Dabb family protein minibinder: mutants across the helical face

The surface that the binder covers is mostly helical. It belongs to a Dabb family protein from Brachymonas, and it sets lysines and aspartates close beside a few greasy residues. The binder is an 87-residue minibinder that meets this face with its first two helices and its C-terminal end.

Target sequence: MIKHIVIWSLHNPADAPRMKELLESCRHCVPGIITLEVGLRSDGLEANADIVLYSVFEDKAALDAYQDHPDHMAVKAKVKPMCSSRTVLDYAA
Starting binder: SSEELEEYMAELLEELFERYGDEFDELFRRYAREIREMEREGDSEEFTQERAEEFMDILAERFPDFFEENEIDREEYKEYLYDLILS

Backbone model:
Amino acid sequence: MIKHIVIWSLHNPADAPRMKELLESCRHCVPGIITLEVGLRSDGLEANADIVLYSVFEDKAALDAYQDHPDHMAVKAKVKPMCSSRTVLDYAA
Amino acid sequence: SSEELEEYMAELLEELFERYGDEFDELFRRYAREIREMEREGDSEEFTQERAEEFMDILAERFPDFFEENEIDREEYKEYLYDLILS
Repeated sequence: MIKHIVIWSLHNPADAPRMKELLESCRHCVPGIITLEVGLRSDGLEANADIVLYSVFEDKAALDAYQDHPDHMAVKAKVKPMCSSRTVLDYAA
Repeated sequence: SSEELEEYMAELLEELFERYGDEFDELFRRYAREIREMEREGDSEEFTQERAEEFMDILAERFPDFFEENEIDREEYKEYLYDLILS
């Protein structure tokens, strides 16, 4: 399985709920997505970023199909200008 | 601002998906896959830029009305798509 972890900060924190909705719209865009979870800041918990995508794919081919999918690319184009930073870590587990 | 310019370029991309459908989707999906693979393999900037220029030539040949109608700076849009793919 492949874990695809992305953490963003936003120019305007008020965009977080809309960005979460956009990211979640890709939950079923390709076969082989096992998990797709979007987390936001929670009161009382430490955070130095604003949004996390935690996603799990059956294999690299599923991750590649997700990343190339037109629906995902359209979401990416909408969320990219909201973001001031992006960090990604993909790993096999 | 650069945020406003980026929003405009994102709107142009949405129009490409909507107006040209499966033909644009297939060309863009293939280009995106190639760029990701080249970056993963550590290919030189010269090779990735040559591929990016070729893609812009293909778009201009296949969808000339789109580029004429929208007054797109070709170099800026090439860089926008390249950065979007890798972001």

In the starting model, the binder's first helix runs along the target's Pro70, Met73, Ala74, Ala77, Lys80 and Pro81. Its second helix brings arginines to the target's Asp64 and Asp68. At the C-terminal end, binder Leu84 packs among Met73, Lys76, Ala77 and Lys80. Structures and outcomes alike are computed, each effect coming from a comparison of modelled interfaces, and nothing here is measured. Each mutant carries two mutations on top of the incumbent, the best design so far, so an outcome belongs to the pair unless another mutant separates them.

1. The first mutant combines Glu14 to Ala with Leu84 to Val. Glu14, on helix 1, forms a salt bridge with target Lys78. Leu84, on the last helix, packs on Met73, Lys76, Ala77 and Lys80, and its backbone hydrogen-bonds to Lys76. The predicted effect of the pair on binding, judged against the incumbent, is a large reduction, so the incumbent stays. The model no longer settles on a way to dock the binder, so there are no new contacts to read. One mutation gives up a charge and the other trims a greasy side chain; either could contribute.

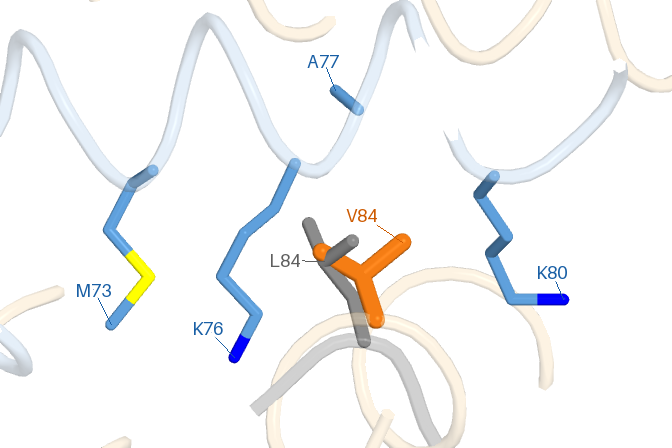
Leu84 to Val near target Met73, Lys76, Ala77 and Lys80, with the old side chain in gray, the new one in orange and the target's residues in blue. In every panel, a dashed line is a polar contact in that particular model; the text counts only contacts that most of the models share.

2. Next come Arg36 to His and Ser87 to Glu. Arg36, on helix 2, hydrogen-bonds to the backbone of target Gln67 and pairs with Asp68, though it also sits near the like-charged Lys76. Ser87, the last residue, packs on Lys80 and hydrogen-bonds to Lys76 through its backbone. This variant, scored against the target, shows no real change in predicted affinity, and the incumbent stays. His36 packs on Gln67 and Asp68 and hydrogen-bonds to Asp68, while Glu87 keeps its contacts and adds Arg86. Binder Phe17 and Leu84 both lose Met73. The new polar contacts probably offset what is lost.

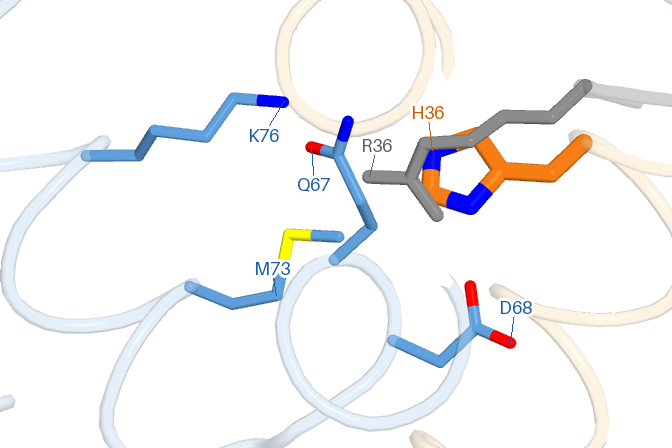
Arg36 to His beside target Gln67, Asp68, Met73 and Lys76.

3. This mutant pairs Leu13 to Tyr with Arg29 to Ser. Leu13, on helix 1, only grazes target Ala77, and Arg29, on helix 2, packs on Asp68. The variant is annotated, by prediction, as affinity-enhancing, and it becomes the new incumbent. Tyr13 now packs on Met73, Ala74 and Ala77, and the Ser29 side chain hydrogen-bonds to the backbone of Asp68. Some neighboring contacts go: Ala10 with Ala77, Phe17 with Met73, Ser87 with Lys80. A larger aromatic side chain likely fills the greasy patch better than Leu, but the share due to Ser29 is unknown.

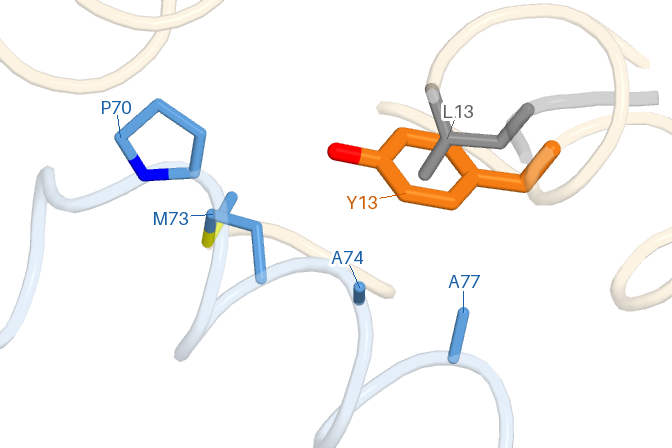
Leu13 to Tyr over target Pro70, Met73, Ala74 and Ala77.

4. Glu6 to Asp is tried with Phe17 to Leu, both on helix 1. Glu6 packs on target Lys80 and Pro81 and forms a salt bridge with Lys80; Phe17 packs on Pro70 and Ala74. Glu6 to Asp with Phe17 to Leu — predicted call: no difference. The incumbent stays. Asp6 keeps the salt bridge and the contact with Pro81, whereas Leu17 has only a light touch on Ala74. Keeping the negative charge opposite Lys80 may be what holds the pair level.

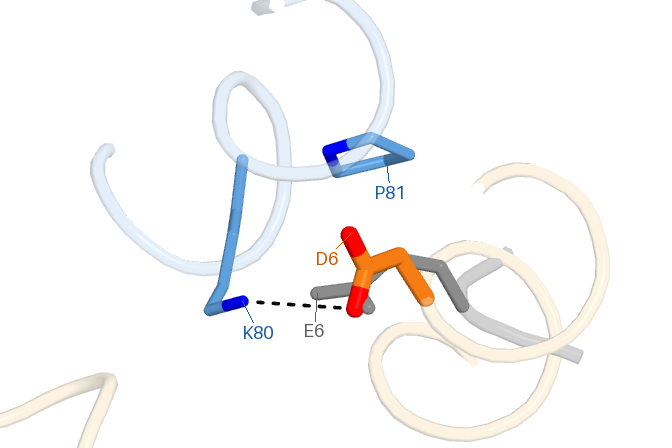
Glu6 to Asp facing target Lys80 and Pro81.

5. Here Ala10 to Met, on helix 1, joins Ile85 to Asp, on the last helix. Ala10 lightly touches target Ala77 and Pro81, and the backbone of Ile85 hydrogen-bonds to Lys76. The expected effect on binding, judged against the incumbent, is a large reduction, and the mutant is dropped. The binder has no dependable placement in the model, so neither new side chain can be assigned a contact. Losing the greasy side chain of Ile85 may matter, although its modelled contact with the target runs through the backbone alone.

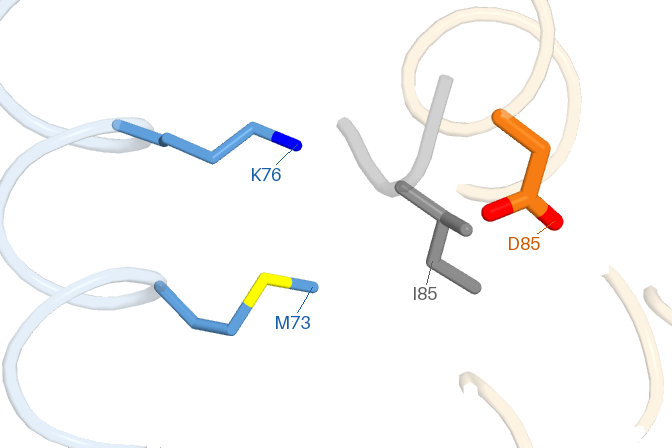
Ile85 to Asp near target Met73 and Lys76, with the mutant laid onto the incumbent's pose.

6. The sixth mutant changes two helix 2 positions, Ser29 to Phe and Arg40 to Lys. The side chain of Ser29 hydrogen-bonds to the backbone of target Asp68. Arg40 sits near Lys60, a residue of like charge. The variant, scored against the target, shows a large loss in predicted affinity, and the incumbent is kept. Again the model finds no reliable docking. Phe29 is the likelier cause, since it puts a bulky greasy ring where a small polar side chain sat, while Lys40 keeps its positive charge.

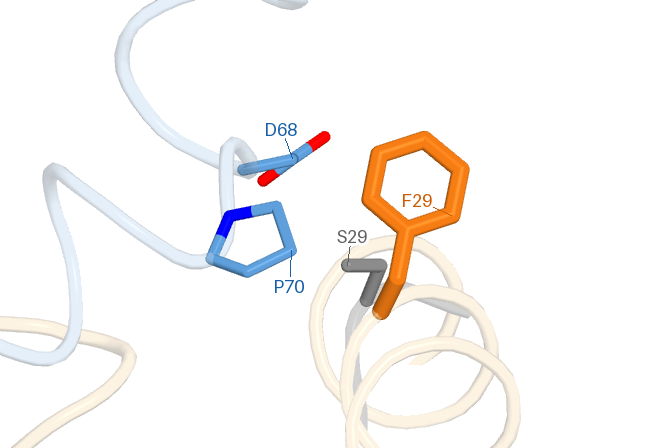
Ser29 to Phe beside target Asp68 and Pro70.

7. Tyr13 to Leu returns that position to its starting residue, and Ile85 to Gly accompanies it. Tyr13 packs on target Met73, Ala74 and Ala77; Ile85 contributes its backbone hydrogen bond to Lys76. The mutant is annotated as strongly affinity-lowering, by prediction, and is not carried forward. No trustworthy interface emerges. The starting design docks with Leu13 in place, albeit with Arg29 beside it, so suspicion falls on Gly85, which has no side chain and tends to loosen a helix.

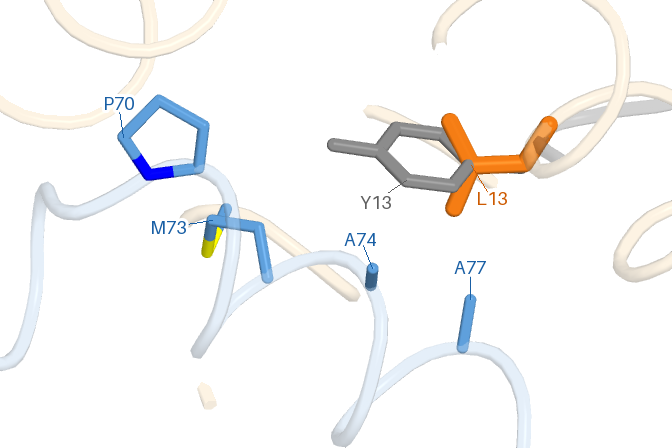
Tyr13 to Leu near target Pro70, Met73, Ala74 and Ala77, with the mutant laid onto the incumbent's pose.

8. Glu6 to Gln and Arg33 to Lys are tested together. Glu6 packs on target Lys80 and Pro81 and forms a salt bridge with Lys80. Arg33, on helix 2, packs on Asp68 and pairs with its charge. Glu6 to Gln with Arg33 to Lys — predicted call: worse. The incumbent stays. Gln6 still packs on Pro81 but has lost Lys80, and Lys33 makes only slight contact with Asp68. The pair gives up two salt bridges, which is a likely reason for the drop, though not one that can be divided between them.

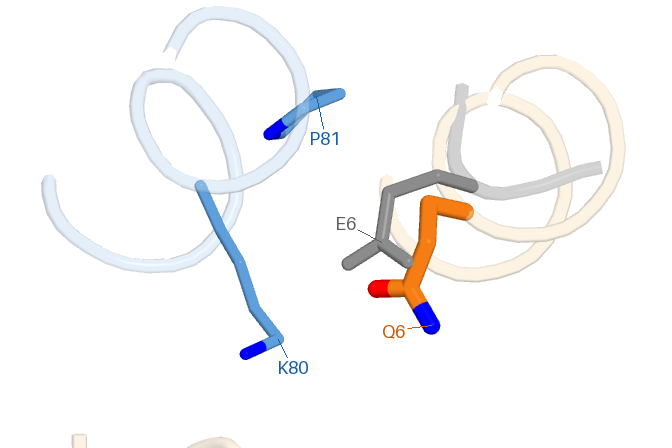
Glu6 to Gln facing target Lys80 and Pro81.

9. Both mutations of this mutant are on helix 2: Phe28 to Trp and Arg33 to His. Phe28 packs on target Met73, and Arg33 packs on Asp68 and forms a salt bridge with it. The predicted effect on binding, judged against the incumbent, is a reduction, so nothing changes hands. Trp28 still packs on Met73, and His33 packs on Asp68 with a hydrogen bond in place of the salt bridge. Nearby, binder Glu37 gains a salt bridge with Lys60 but lies close to the like-charged Asp64. His is usually uncharged, so it is probably a weaker partner for Asp68.

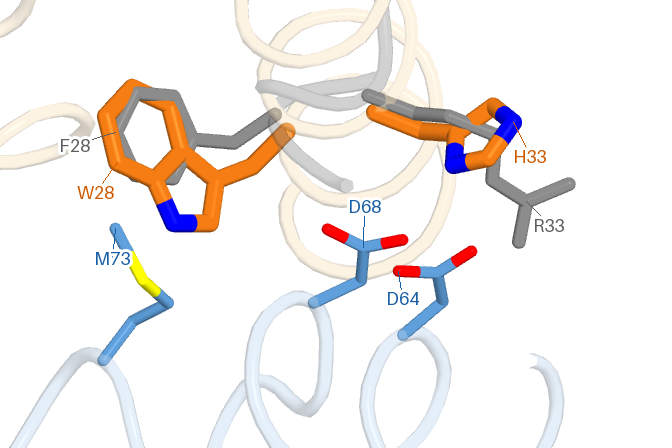
Arg33 to His and Phe28 to Trp near target Asp64, Asp68 and Met73.

10. Phe28 to Met is combined with Asp83 to Glu. Phe28 packs on target Met73, while Asp83, on the last helix, just reaches Lys80. This variant, scored against the target, shows a gain in predicted affinity and replaces the incumbent. Met28 touches Met73 more lightly than Phe28 did, and Glu83 has the same faint contact with Lys80 as Asp83. The contacts do not explain the gain, and the two mutations cannot be told apart.

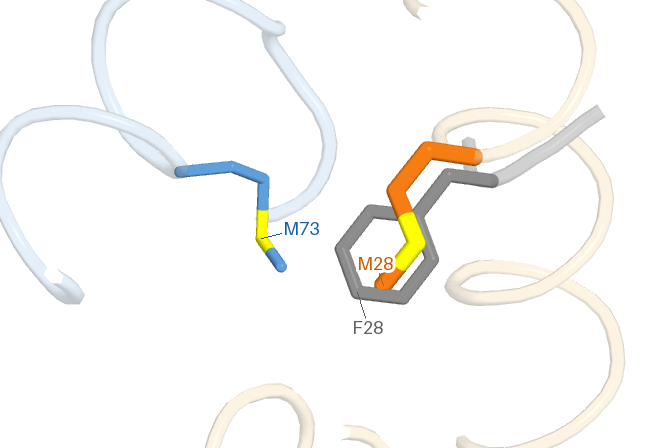
Phe28 to Met beside target Met73.

11. Glu6 to Met and Arg33 to Leu replace two charged residues with greasy ones. Glu6 packs on target Lys80 and Pro81 with a salt bridge to Lys80, and Arg33 forms a salt bridge with Asp68. The mutant is annotated as affinity-lowering, by prediction, and the incumbent remains. Met6 packs on Pro81 alone, and Leu33 has only marginal contact with Asp68. Neither greasy side chain can answer the charge it faces, which plausibly accounts for the loss.

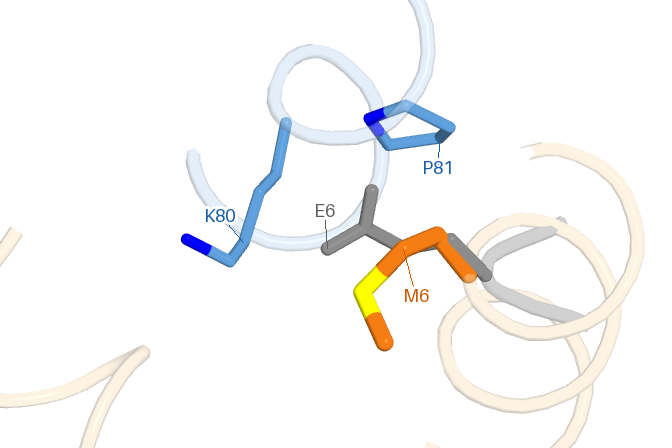
Glu6 to Met facing target Lys80 and Pro81.

12. Tyr13 to Asp is paired with Leu84 to Ile. Tyr13 packs on target Met73, Ala74 and Ala77. Leu84 packs on Met73, Lys76 and Ala77, with its backbone hydrogen bond to Lys76. Tyr13 to Asp with Leu84 to Ile — predicted call: far worse. The incumbent stays. The model offers no stable arrangement from which to read new contacts. Asp13 would set a charge against a greasy patch, a likely problem, but Ile84 may add to it.

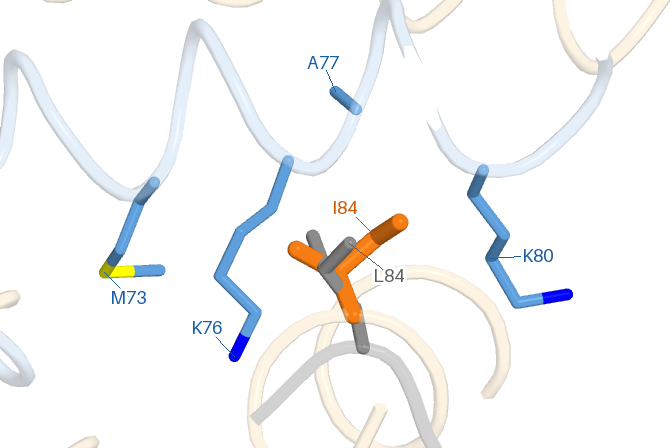
Leu84 to Ile near target Met73, Lys76, Ala77 and Lys80.

13. Two helix 1 positions change here, Glu3 to Phe and Phe17 to Pro. Glu3 packs on and hydrogen-bonds to His11, in a target loop; Phe17 packs on Pro70 and Ala74. The modelled effect on binding, judged against the incumbent, is a reduction, and the mutant is set aside. Phe3 brushes Pro81, and Pro17 has no lasting contact with the target. Binder Glu6 and Glu7 lose Pro81, while Ala10 gains Ala77, and Leu84 and Ser87 gain Lys80. Proline disrupts helices, so Pro17 probably disturbs helix 1.

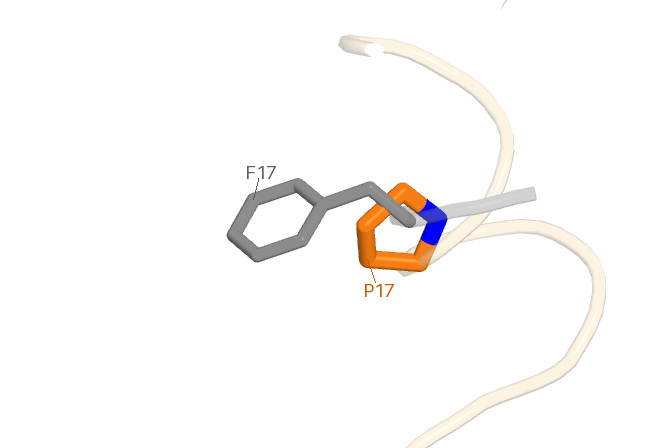
Phe17 to Pro, with the old binder laid onto the new pose and no target residue close enough to be drawn.

14. Arg36 to Ala is tried with Leu84 to Ile. Arg36 hydrogen-bonds to the backbone of target Gln67 and forms a salt bridge with Asp68, with Lys76 nearby as a like charge. Leu84 packs on Met73, Lys76 and Ala77 and has its backbone bond to Lys76. The variant, scored against the target, shows a large loss in predicted affinity, and the incumbent holds. Its docking cannot be resolved. Ala36 has neither charge nor polar group to offer Asp68, which may weigh here alongside Ile84.

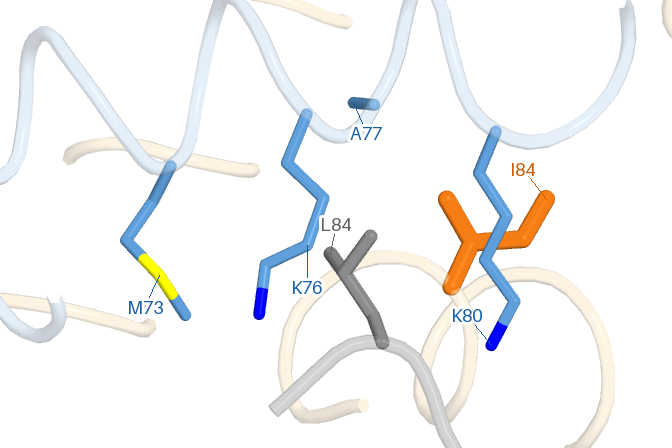
Leu84 to Ile, paired this time with Arg36 to Ala, near target Met73, Lys76, Ala77 and Lys80.

15. Glu3 to Leu and Phe17 to Tyr revisit the two positions of mutant 13. Glu3 packs on and hydrogen-bonds to target His11, and Phe17 packs on Pro70 and Ala74. The variant is annotated as affinity-enhancing, by prediction, and becomes the incumbent. Leu3 gives up His11 and packs on Pro81. Tyr17 keeps Pro70 and Ala74, and adds packing and a hydrogen bond to Asp71. The hydroxyl that Tyr brings to a polar neighbor is a likely source of gain, with Leu3 possibly helping.

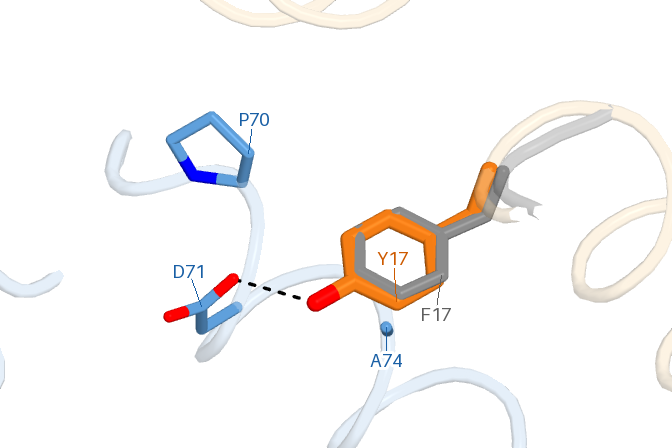
Phe17 to Tyr among target Pro70, Asp71 and Ala74.

16. The last mutant joins Tyr13 to Phe with Leu84 to Val. Tyr13 packs on target Met73, Ala74 and Ala77; Leu84 packs on Met73, Lys76, Ala77 and Lys80 and keeps its backbone bond to Lys76. Tyr13 to Phe with Leu84 to Val — predicted call: worse. The incumbent stays. Phe13 packs on the same three residues, but Val84 loses Met73 and Lys80. Elsewhere Glu6 packs on Lys80, Glu14 pairs with Lys78 and Met28 packs on Met73. The shorter Val side chain is a likely reason, though the lost Tyr hydroxyl could also count.

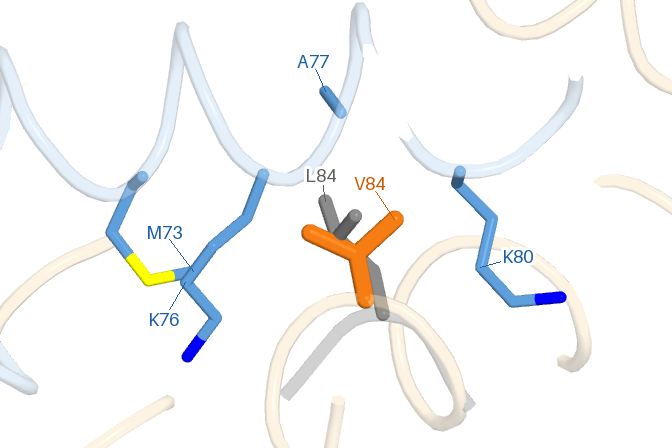
Leu84 to Val, paired this time with Tyr13 to Phe, near target Met73, Lys76, Ala77 and Lys80.

The best design overall is mutant 15, predicted to be far better than the starting binder. It carries Glu3 to Leu, Leu13 to Tyr, Phe17 to Tyr, Phe28 to Met, Arg29 to Ser and Asp83 to Glu.

Final binder: SSLELEEYMAELYEELYERYGDEFDELMSRYAREIREMEREGDSEEFTQERAEEFMDILAERFPDFFEENEIDREEYKEYLYELILS

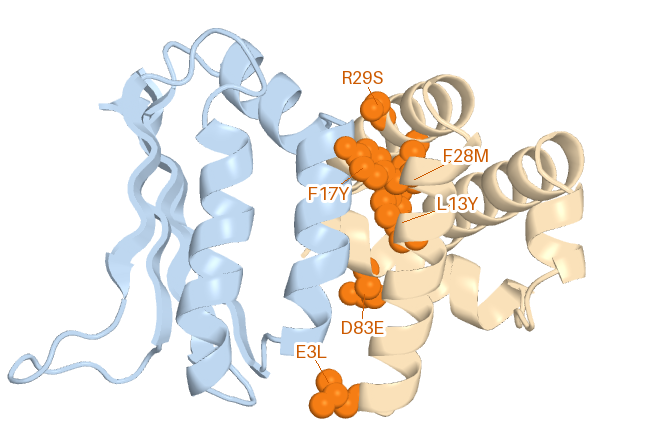
The whole final complex, with the target in pale blue, the binder in pale orange and the side chains that differ from the start as orange spheres.

What this target wants from a binder

The predictions favor a greasy, partly aromatic center ringed by matched charges. At binder position 13, Tyr covers target Met73, Ala74 and Ala77; Asp there fares badly, though only alongside a change at Leu84. Position 17 favors Tyr, which reaches Asp71 as well as Pro70 and Ala74, and proline is best avoided. Leu84 looks worth keeping: all four mutants that replace it with Val or Ile are predicted to be worse, but each carries a second mutation.

Around that center, position 6 favors a negative charge opposite Lys80, since Asp is tolerated while Gln and Met appear only in weaker mutants. Position 33 favors Arg opposite Asp68; Lys, His and Leu all come with losses, never tested alone. Position 36 seems to need a polar side chain for Asp68, with His about as good as Arg. Position 29 favors a small polar residue over a bulky ring. Ile85 is best left alone, as both mutants that alter it lose a dependable pose. The benefits of Leu3, Met28 and Glu83 remain less certain, because each arrives with a partner.